A binder for this site has to cover hydrophobic side chains on a set of β-strands while accommodating the acidic and basic residues around them. Burying nonpolar surface is generally favorable, but taking water away from a charge is costly unless a partner replaces it. The target is a PRC-barrel domain-containing protein from Chryseobacterium.

Target sequence: MIKKYIAQYHKKQFVLLTENNIEIGRIVDISKLFSIKHYIILNSISYDIRNVGFLRNDLELFNSKGVIYFTDLAKERIIKSGSDVRIYEFKLLKTNRLFEKDKLLIEIWEEKRWFKDSIFHVEAEDSVDDLLTLLFLHYSTKEFNSLGGNGE

The starting design is a helical minibinder of 65 residues: MSPEEERAELSDAVLFLLRKLTKRANQGKASQEDLDGFVKAAKKLPGDKEVDAGIAKLRKAVAAQ

The two are predicted to dock like this:
């Protein structure tokens, strides 16, 4: 079964919504002196995102208990850490896709609009947790180029 | 995907995580929960000498924090 969401970036917040405009969670951008820091808020819990690796091309998603997800751009994957290690493969083209063992789990694409911010369409398998969906939304749209500051 | 391919993919991912977590431990940023997770994950890779060595290295790095 497929969950259908939309996402909108506005005022340094990337909000993931149901089809009925109910907020699932969001990514919050906070400007720092020399960088932009990102957090995910989901179910009233905050998760930190840290850029790592050569040229900052990878992310670590963590909370007070440890790191939950790592990205590995060189092998085009996201790895869930912990006692049940899971490996997700991604392809970041016009449509951003995340797989597990060749099964498509998440698909994200941008709908550009005349004189309005883009809407991002997000389809996720029902079994995929919303934290992974938010992380992938953030990570995969990182390469989105926007004239006028649409969330880059 | 064959069982052999799945094992190899899991081993590579676990080794990746061991490198990253050891680096975090050397920076004083690793938690015991991170280590405890890999003890359980290693049970899925019996006889993997690189994983076993990596876990031992991670234990030392966490203990030295």

Every structure and binding outcome described here is computed rather than measured. Each candidate is built from and compared with the baseline, the best design so far, and its substitutions carry forward only if it becomes the new baseline. Substitutions always refer to the binder.

Problem: What happens with V14E and R24G, both in helix 1?

Solution: Predicted binding is far weaker, with no reliable binding pose. Binder V14 has no steady target contact, while R24 forms a salt bridge with target E60 and rests against target V67. Glycine gives up that side chain and tends to destabilize helices, and glutamate may disturb the binder's own packing. Either could be responsible.

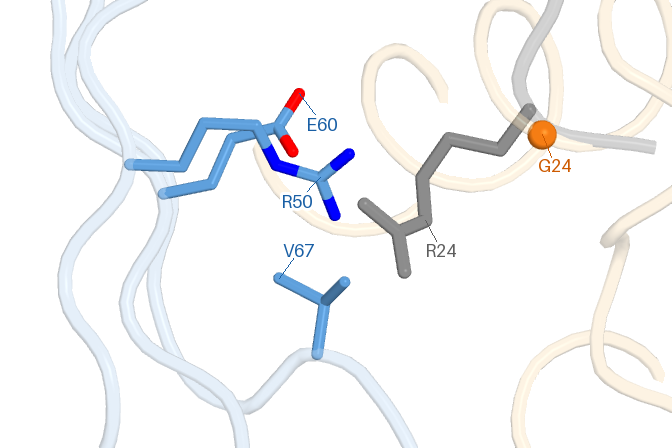
R24G overlaid on the earlier design's pose, with the old side chain gray, the new residue orange, and target R50, E60 and V67 blue. The close-ups each come from a single predicted structure, whose polar contacts are dashed; the text counts only contacts that most of the models share.

Problem: How does L17F in helix 1 fare alongside D34L in helix 2?

Solution: The pair is predicted to be strongly deleterious, and the binder's placement becomes uncertain. Binder L17 sits among target F70, I79, S81 and V85, where a rigid ring may not fit. D34L also removes a charge at the edge of the interface, so the cause remains open.

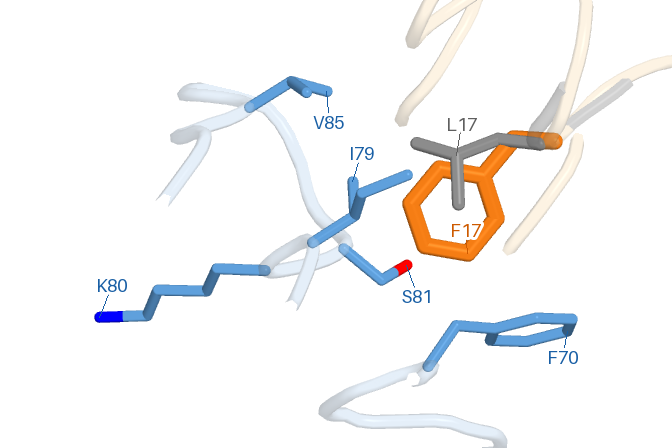
L17F with target F70, I79, K80, S81 and V85.

Problem: What about D12M in helix 1 with E33Q in helix 2?

Solution: Predicted binding is weaker. Binder D12 forms salt bridges with target K75 and R77, whereas methionine finds no lasting partner. Binder Q33 makes fuller contact with target K65 than glutamate does, leaving the lost charge pairing as the likelier cause.

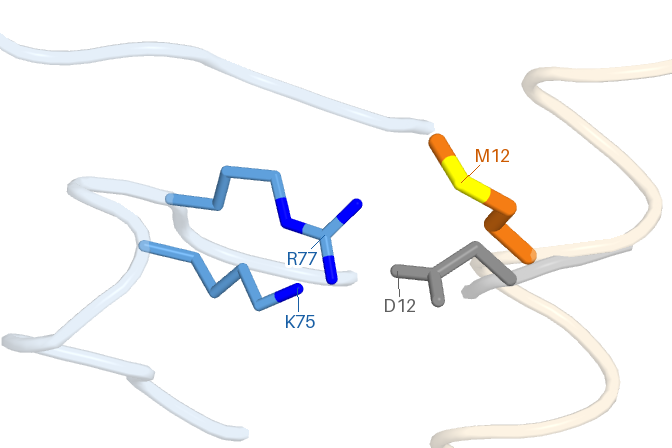
D12M with target K75 and R77.

Problem: What follows from L10P in helix 1 and F38W in helix 2?

Solution: Predicted binding is much weaker, and no dependable complex emerges. Binder L10 lies against target V85, and proline, lacking a backbone NH, probably disrupts the helix there. Binder F38 only grazes target S81 and V85, but tryptophan may need more room than is available.

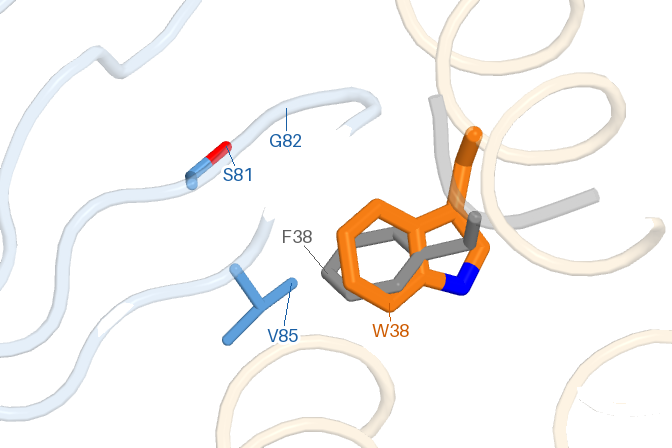
F38W with target S81, G82 and V85.

Problem: What does the charge reversal E9K do in helix 1?

Solution: It is predicted to be neutral. Binder E9 touches target I87 and sits near the like charge of target E89. Lysine makes a salt bridge with E89, but the I87 contact goes, as do those of binder L21 with target F70 and binder S31 with target K65. Gains and losses may cancel.

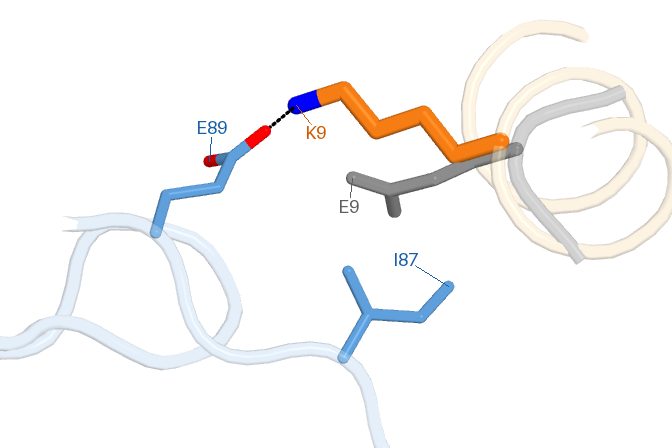
E9K with target I87 and E89.

Problem: How does the isomer swap L17I play out in helix 1?

Solution: Predicted binding is stronger, and this candidate becomes the baseline. Isoleucine meets the same target residues as leucine: F70, I79, S81 and V85. The contacts alone do not explain the gain, though branching closer to the backbone may fit this largely hydrophobic patch more snugly.

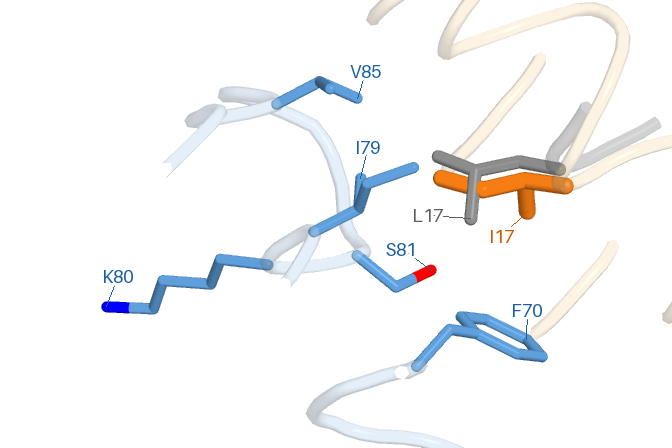
L17I with target F70, I79, K80, S81 and V85.

Problem: What comes of E9D in helix 1 plus F38Y in helix 2?

Solution: Together they are predicted to be deleterious. The shorter aspartate loses target I87 yet stays near acidic target E89. Tyrosine trades target V85 for target S81 and a hydrogen bond to the target's G82 backbone. Binder L21 and R24 also lose contacts, suggesting that helix 1 shifts.

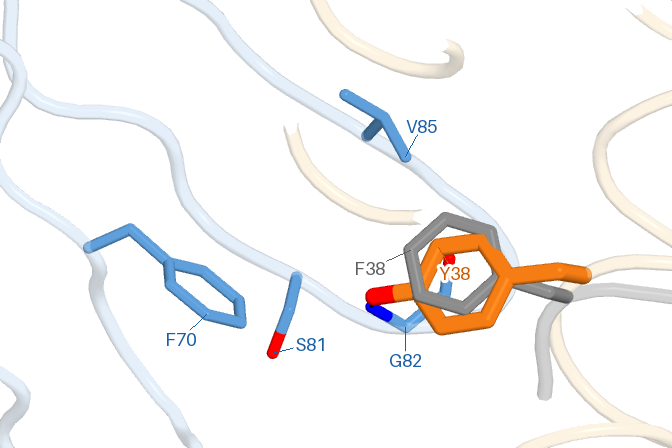
F38Y with target F70, S81, G82 and V85.

Problem: How do K29R, in the loop after helix 1, and K40E, in helix 2, compare with the baseline?

Solution: They are predicted to be beneficial, and both carry forward. Binder R29 lies against target R50 despite their like charges, as flat guanidinium groups can. Binder E40 touches target S83 less than lysine does, but may suit the target's many basic residues. Neither substitution can be credited alone.

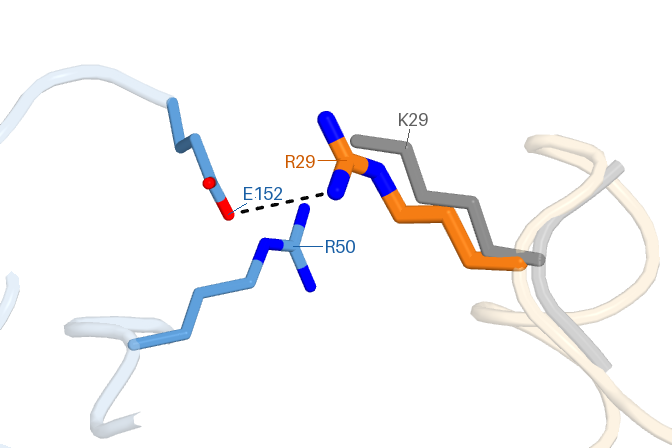
K29R with target R50 and E152.

Problem: What if methionine enters both helix 1 and the loop, as E9M and R29M?

Solution: Predicted binding is about the same. Binder M9 keeps the contact with target I87, and binder M29 the one with target R50. Removing the like-charge pairings brings no net gain, so they may cost little.

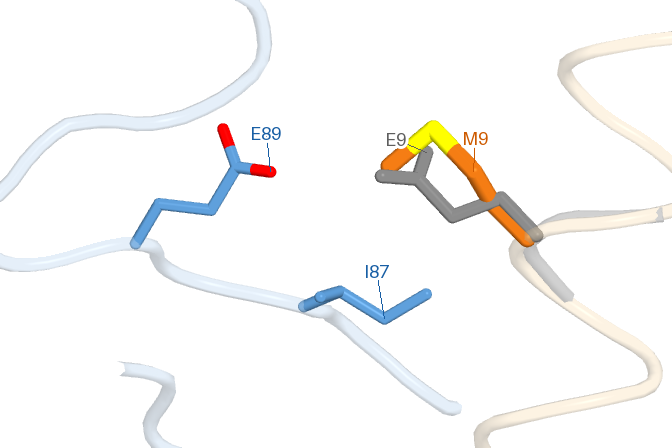
E9M with target I87 and E89.

Problem: What is the effect of R24D, late in helix 1, with R29A in the loop?

Solution: The combination is predicted to be neutral. Aspartate reverses the electrostatics, pairing with target R50 while facing the like charge of target E60. Binder A29 hydrogen-bonds to R50 through its backbone. Lost contacts at binder F16, I17 and Q27 may offset any benefit.

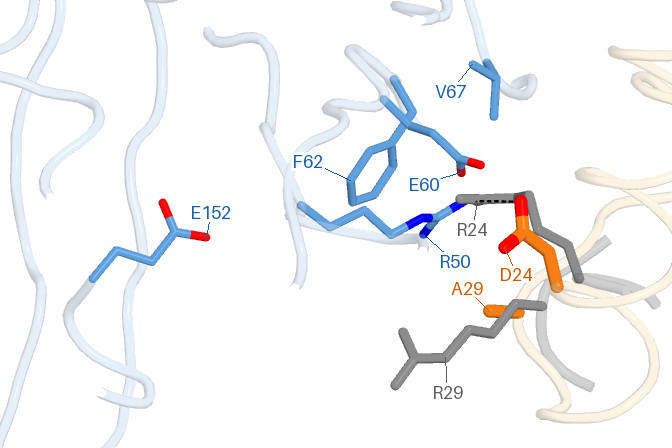
R24D and R29A with target R50, E60, F62, V67 and E152.

Problem: How does a candidate with L10F in helix 1 and D34L in helix 2 do?

Solution: Its predicted binding is far weaker. Phenylalanine still touches target V85, and leucine still touches target G66, but leucine cannot keep aspartate's hydrogen bond to the target's V67 backbone. Binder E9, L21 and Q27 lose contacts too. Both candidates containing D34L fare badly, which implicates it without isolating it.

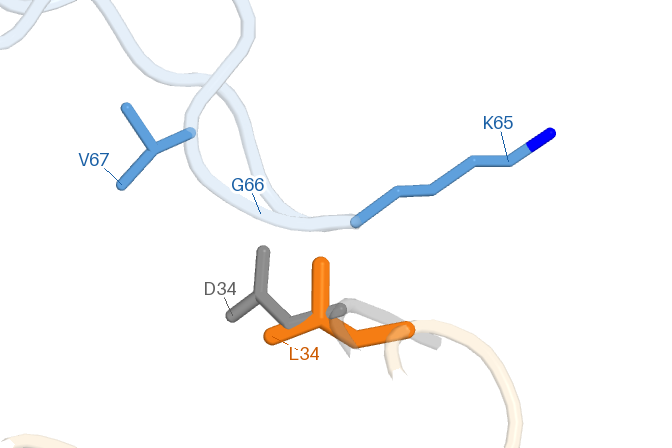
D34L with target K65, G66 and V67.

Problem: What does an aromatic ring do in helix 1, through E9Y?

Solution: Predicted binding is essentially unchanged. Tyrosine retains the contact with target I87, and it both touches and hydrogen-bonds to target E89. Such a bond may add little where water competes for the same groups.

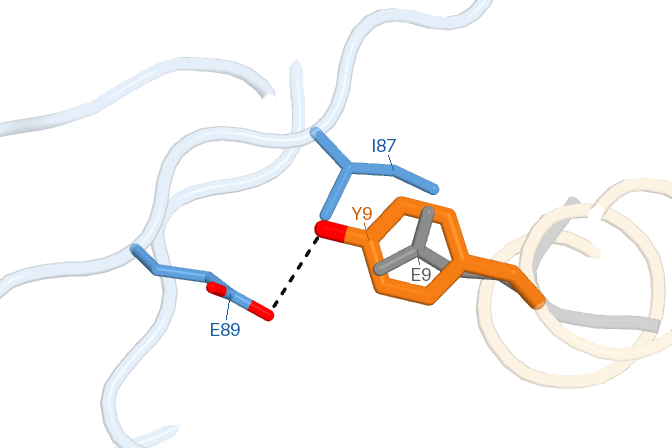
E9Y with target I87 and E89.

Problem: What about S31F in the loop with F38R in helix 2?

Solution: This pair is predicted to be highly deleterious, leaving no trustworthy pose. Phenylalanine lacks the hydroxyl with which binder S31 can bond to the backbone of target K65. Binder F38 only brushes the target, so arginine may instead upset packing within the binder.

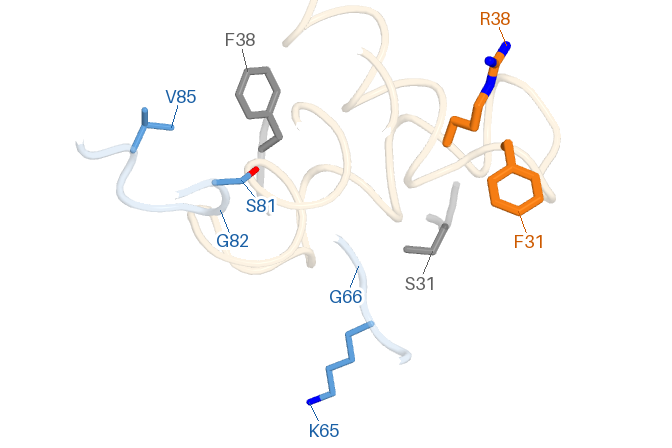
F38R and S31F overlaid on the earlier design's pose, with target K65, G66, S81, G82 and V85.

Problem: What does E33Q in helix 2 do by itself?

Solution: It is predicted to be neutral. Acid and amide both rest against target K65, so the charge seems dispensable. This points to D12M as the harmful half of the earlier pair, although the baseline has since changed.

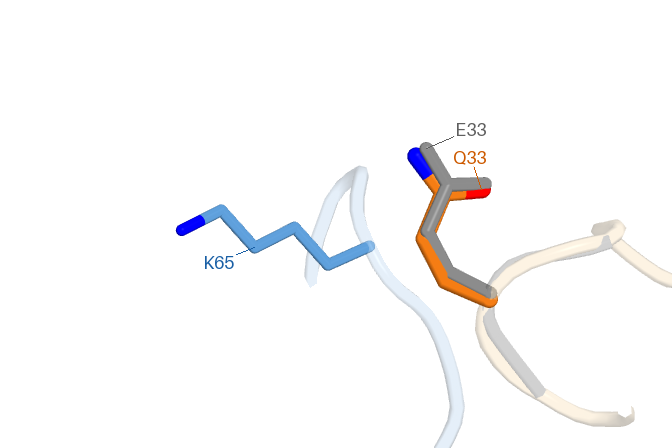
E33Q with target K65.

Problem: How does E6L, early in helix 1, turn out?

Solution: Predicted binding holds steady. Glutamate and leucine each just skim target K101, probably too lightly for their different chemistry to matter.

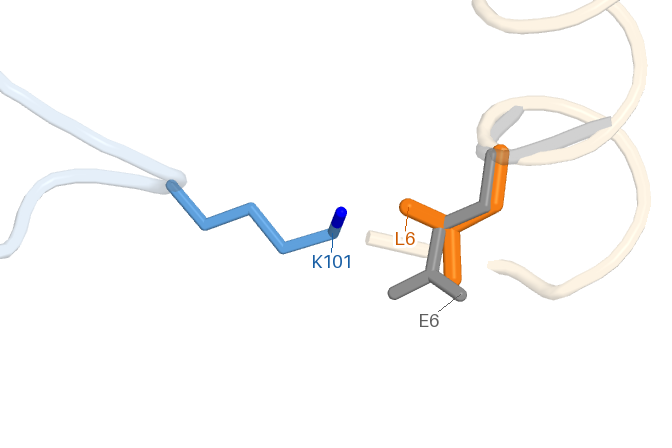
E6L with target K101.

Problem: What results from L10A and F16V, both in helix 1?

Solution: Predicted binding is much weaker, and the binder cannot be placed with confidence. In the baseline, binder L10 covers target V85, while binder F16 spans target F70, D72 and I79. Shrinking both probably leaves too little hydrophobic surface buried, though their separate shares are unknown.

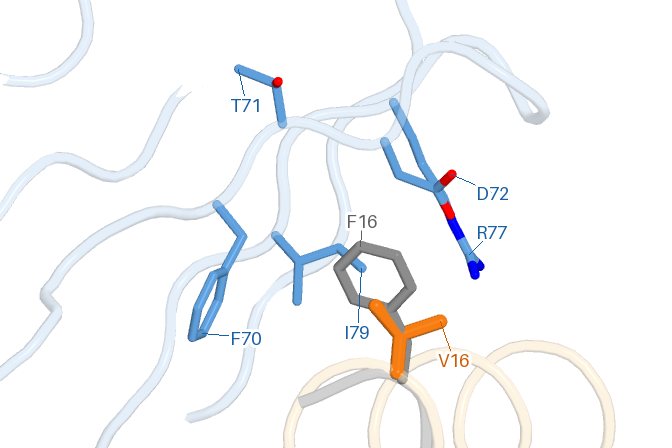
F16V with target F70, T71, D72, R77 and I79.

Problem: What happens with S31T in the loop and V51I in helix 3?

Solution: Predicted binding is stronger, and both join the baseline. Threonine preserves the hydrogen bond to the backbone of target K65 and adds packing against that residue, although binder I17 loses touch with target S81. Binder position 51 has no consistent target contact either way, so any contribution there is presumably through the fold.

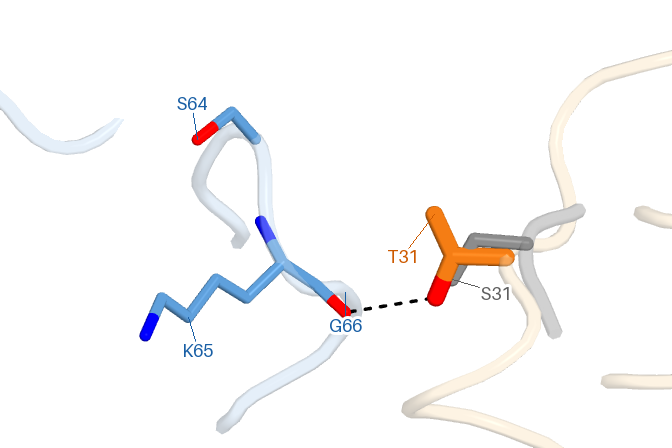
S31T with target S64, K65 and G66.

Problem: How does K20I in helix 1 fare?

Solution: It is predicted to be deleterious. Both side chains touch target F70, but binder L21 now loses F70 and binder Q27 loses its hydrogen bond to target R50. A new salt bridge from binder R29 to target E60 apparently does not compensate. Lysine's flexible chain may accommodate the ring better than branched isoleucine.

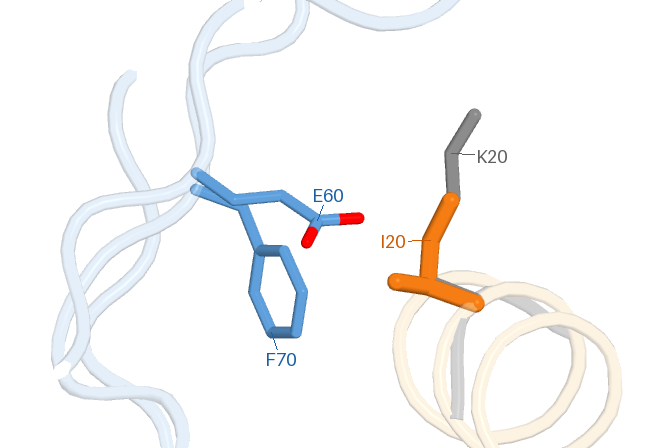
K20I with target E60 and F70.

The best design overall carries L17I, K29R, S31T, K40E and V51I. Its interface is confidently modelled, and its predicted binding is far stronger than that of the starting design.

Final sequence: MSPEEERAELSDAVLFILRKLTKRANQGRATQEDLDGFVEAAKKLPGDKEIDAGIAKLRKAVAAQ

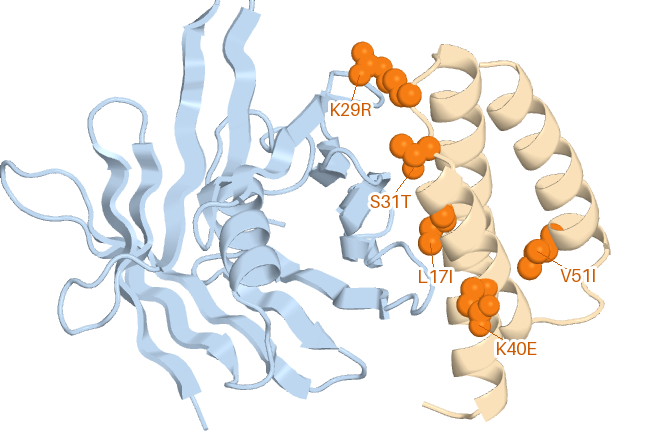
The final complex, with the target pale blue, the binder pale orange, and side chains that differ from the start as orange spheres.

The predictions favor a helix that lays binder L10, A13, F16, I17 and L21 across target F70, I79, V85 and I87. Shape matters here: at binder position 17 isoleucine outperforms leucine, yet at 20 it falls behind lysine. Around this patch, the favored design pairs binder D12 with target K75 and R77, binder R24 with target E60, and binder K44 with target D84. Binder T31 and D34 supply small polar side chains that hydrogen-bond to the target's backbone.

Binder positions 6, 9 and 33 tolerate a change of charge, and 29 appears flexible too. With the caveat that the evidence comes from paired substitutions, the predictions argue against proline or glycine in helix 1, shrinking its hydrophobic residues, putting a ring at binder position 17, replacing binder F38, or giving up the polar groups at binder positions 12, 31 and 34.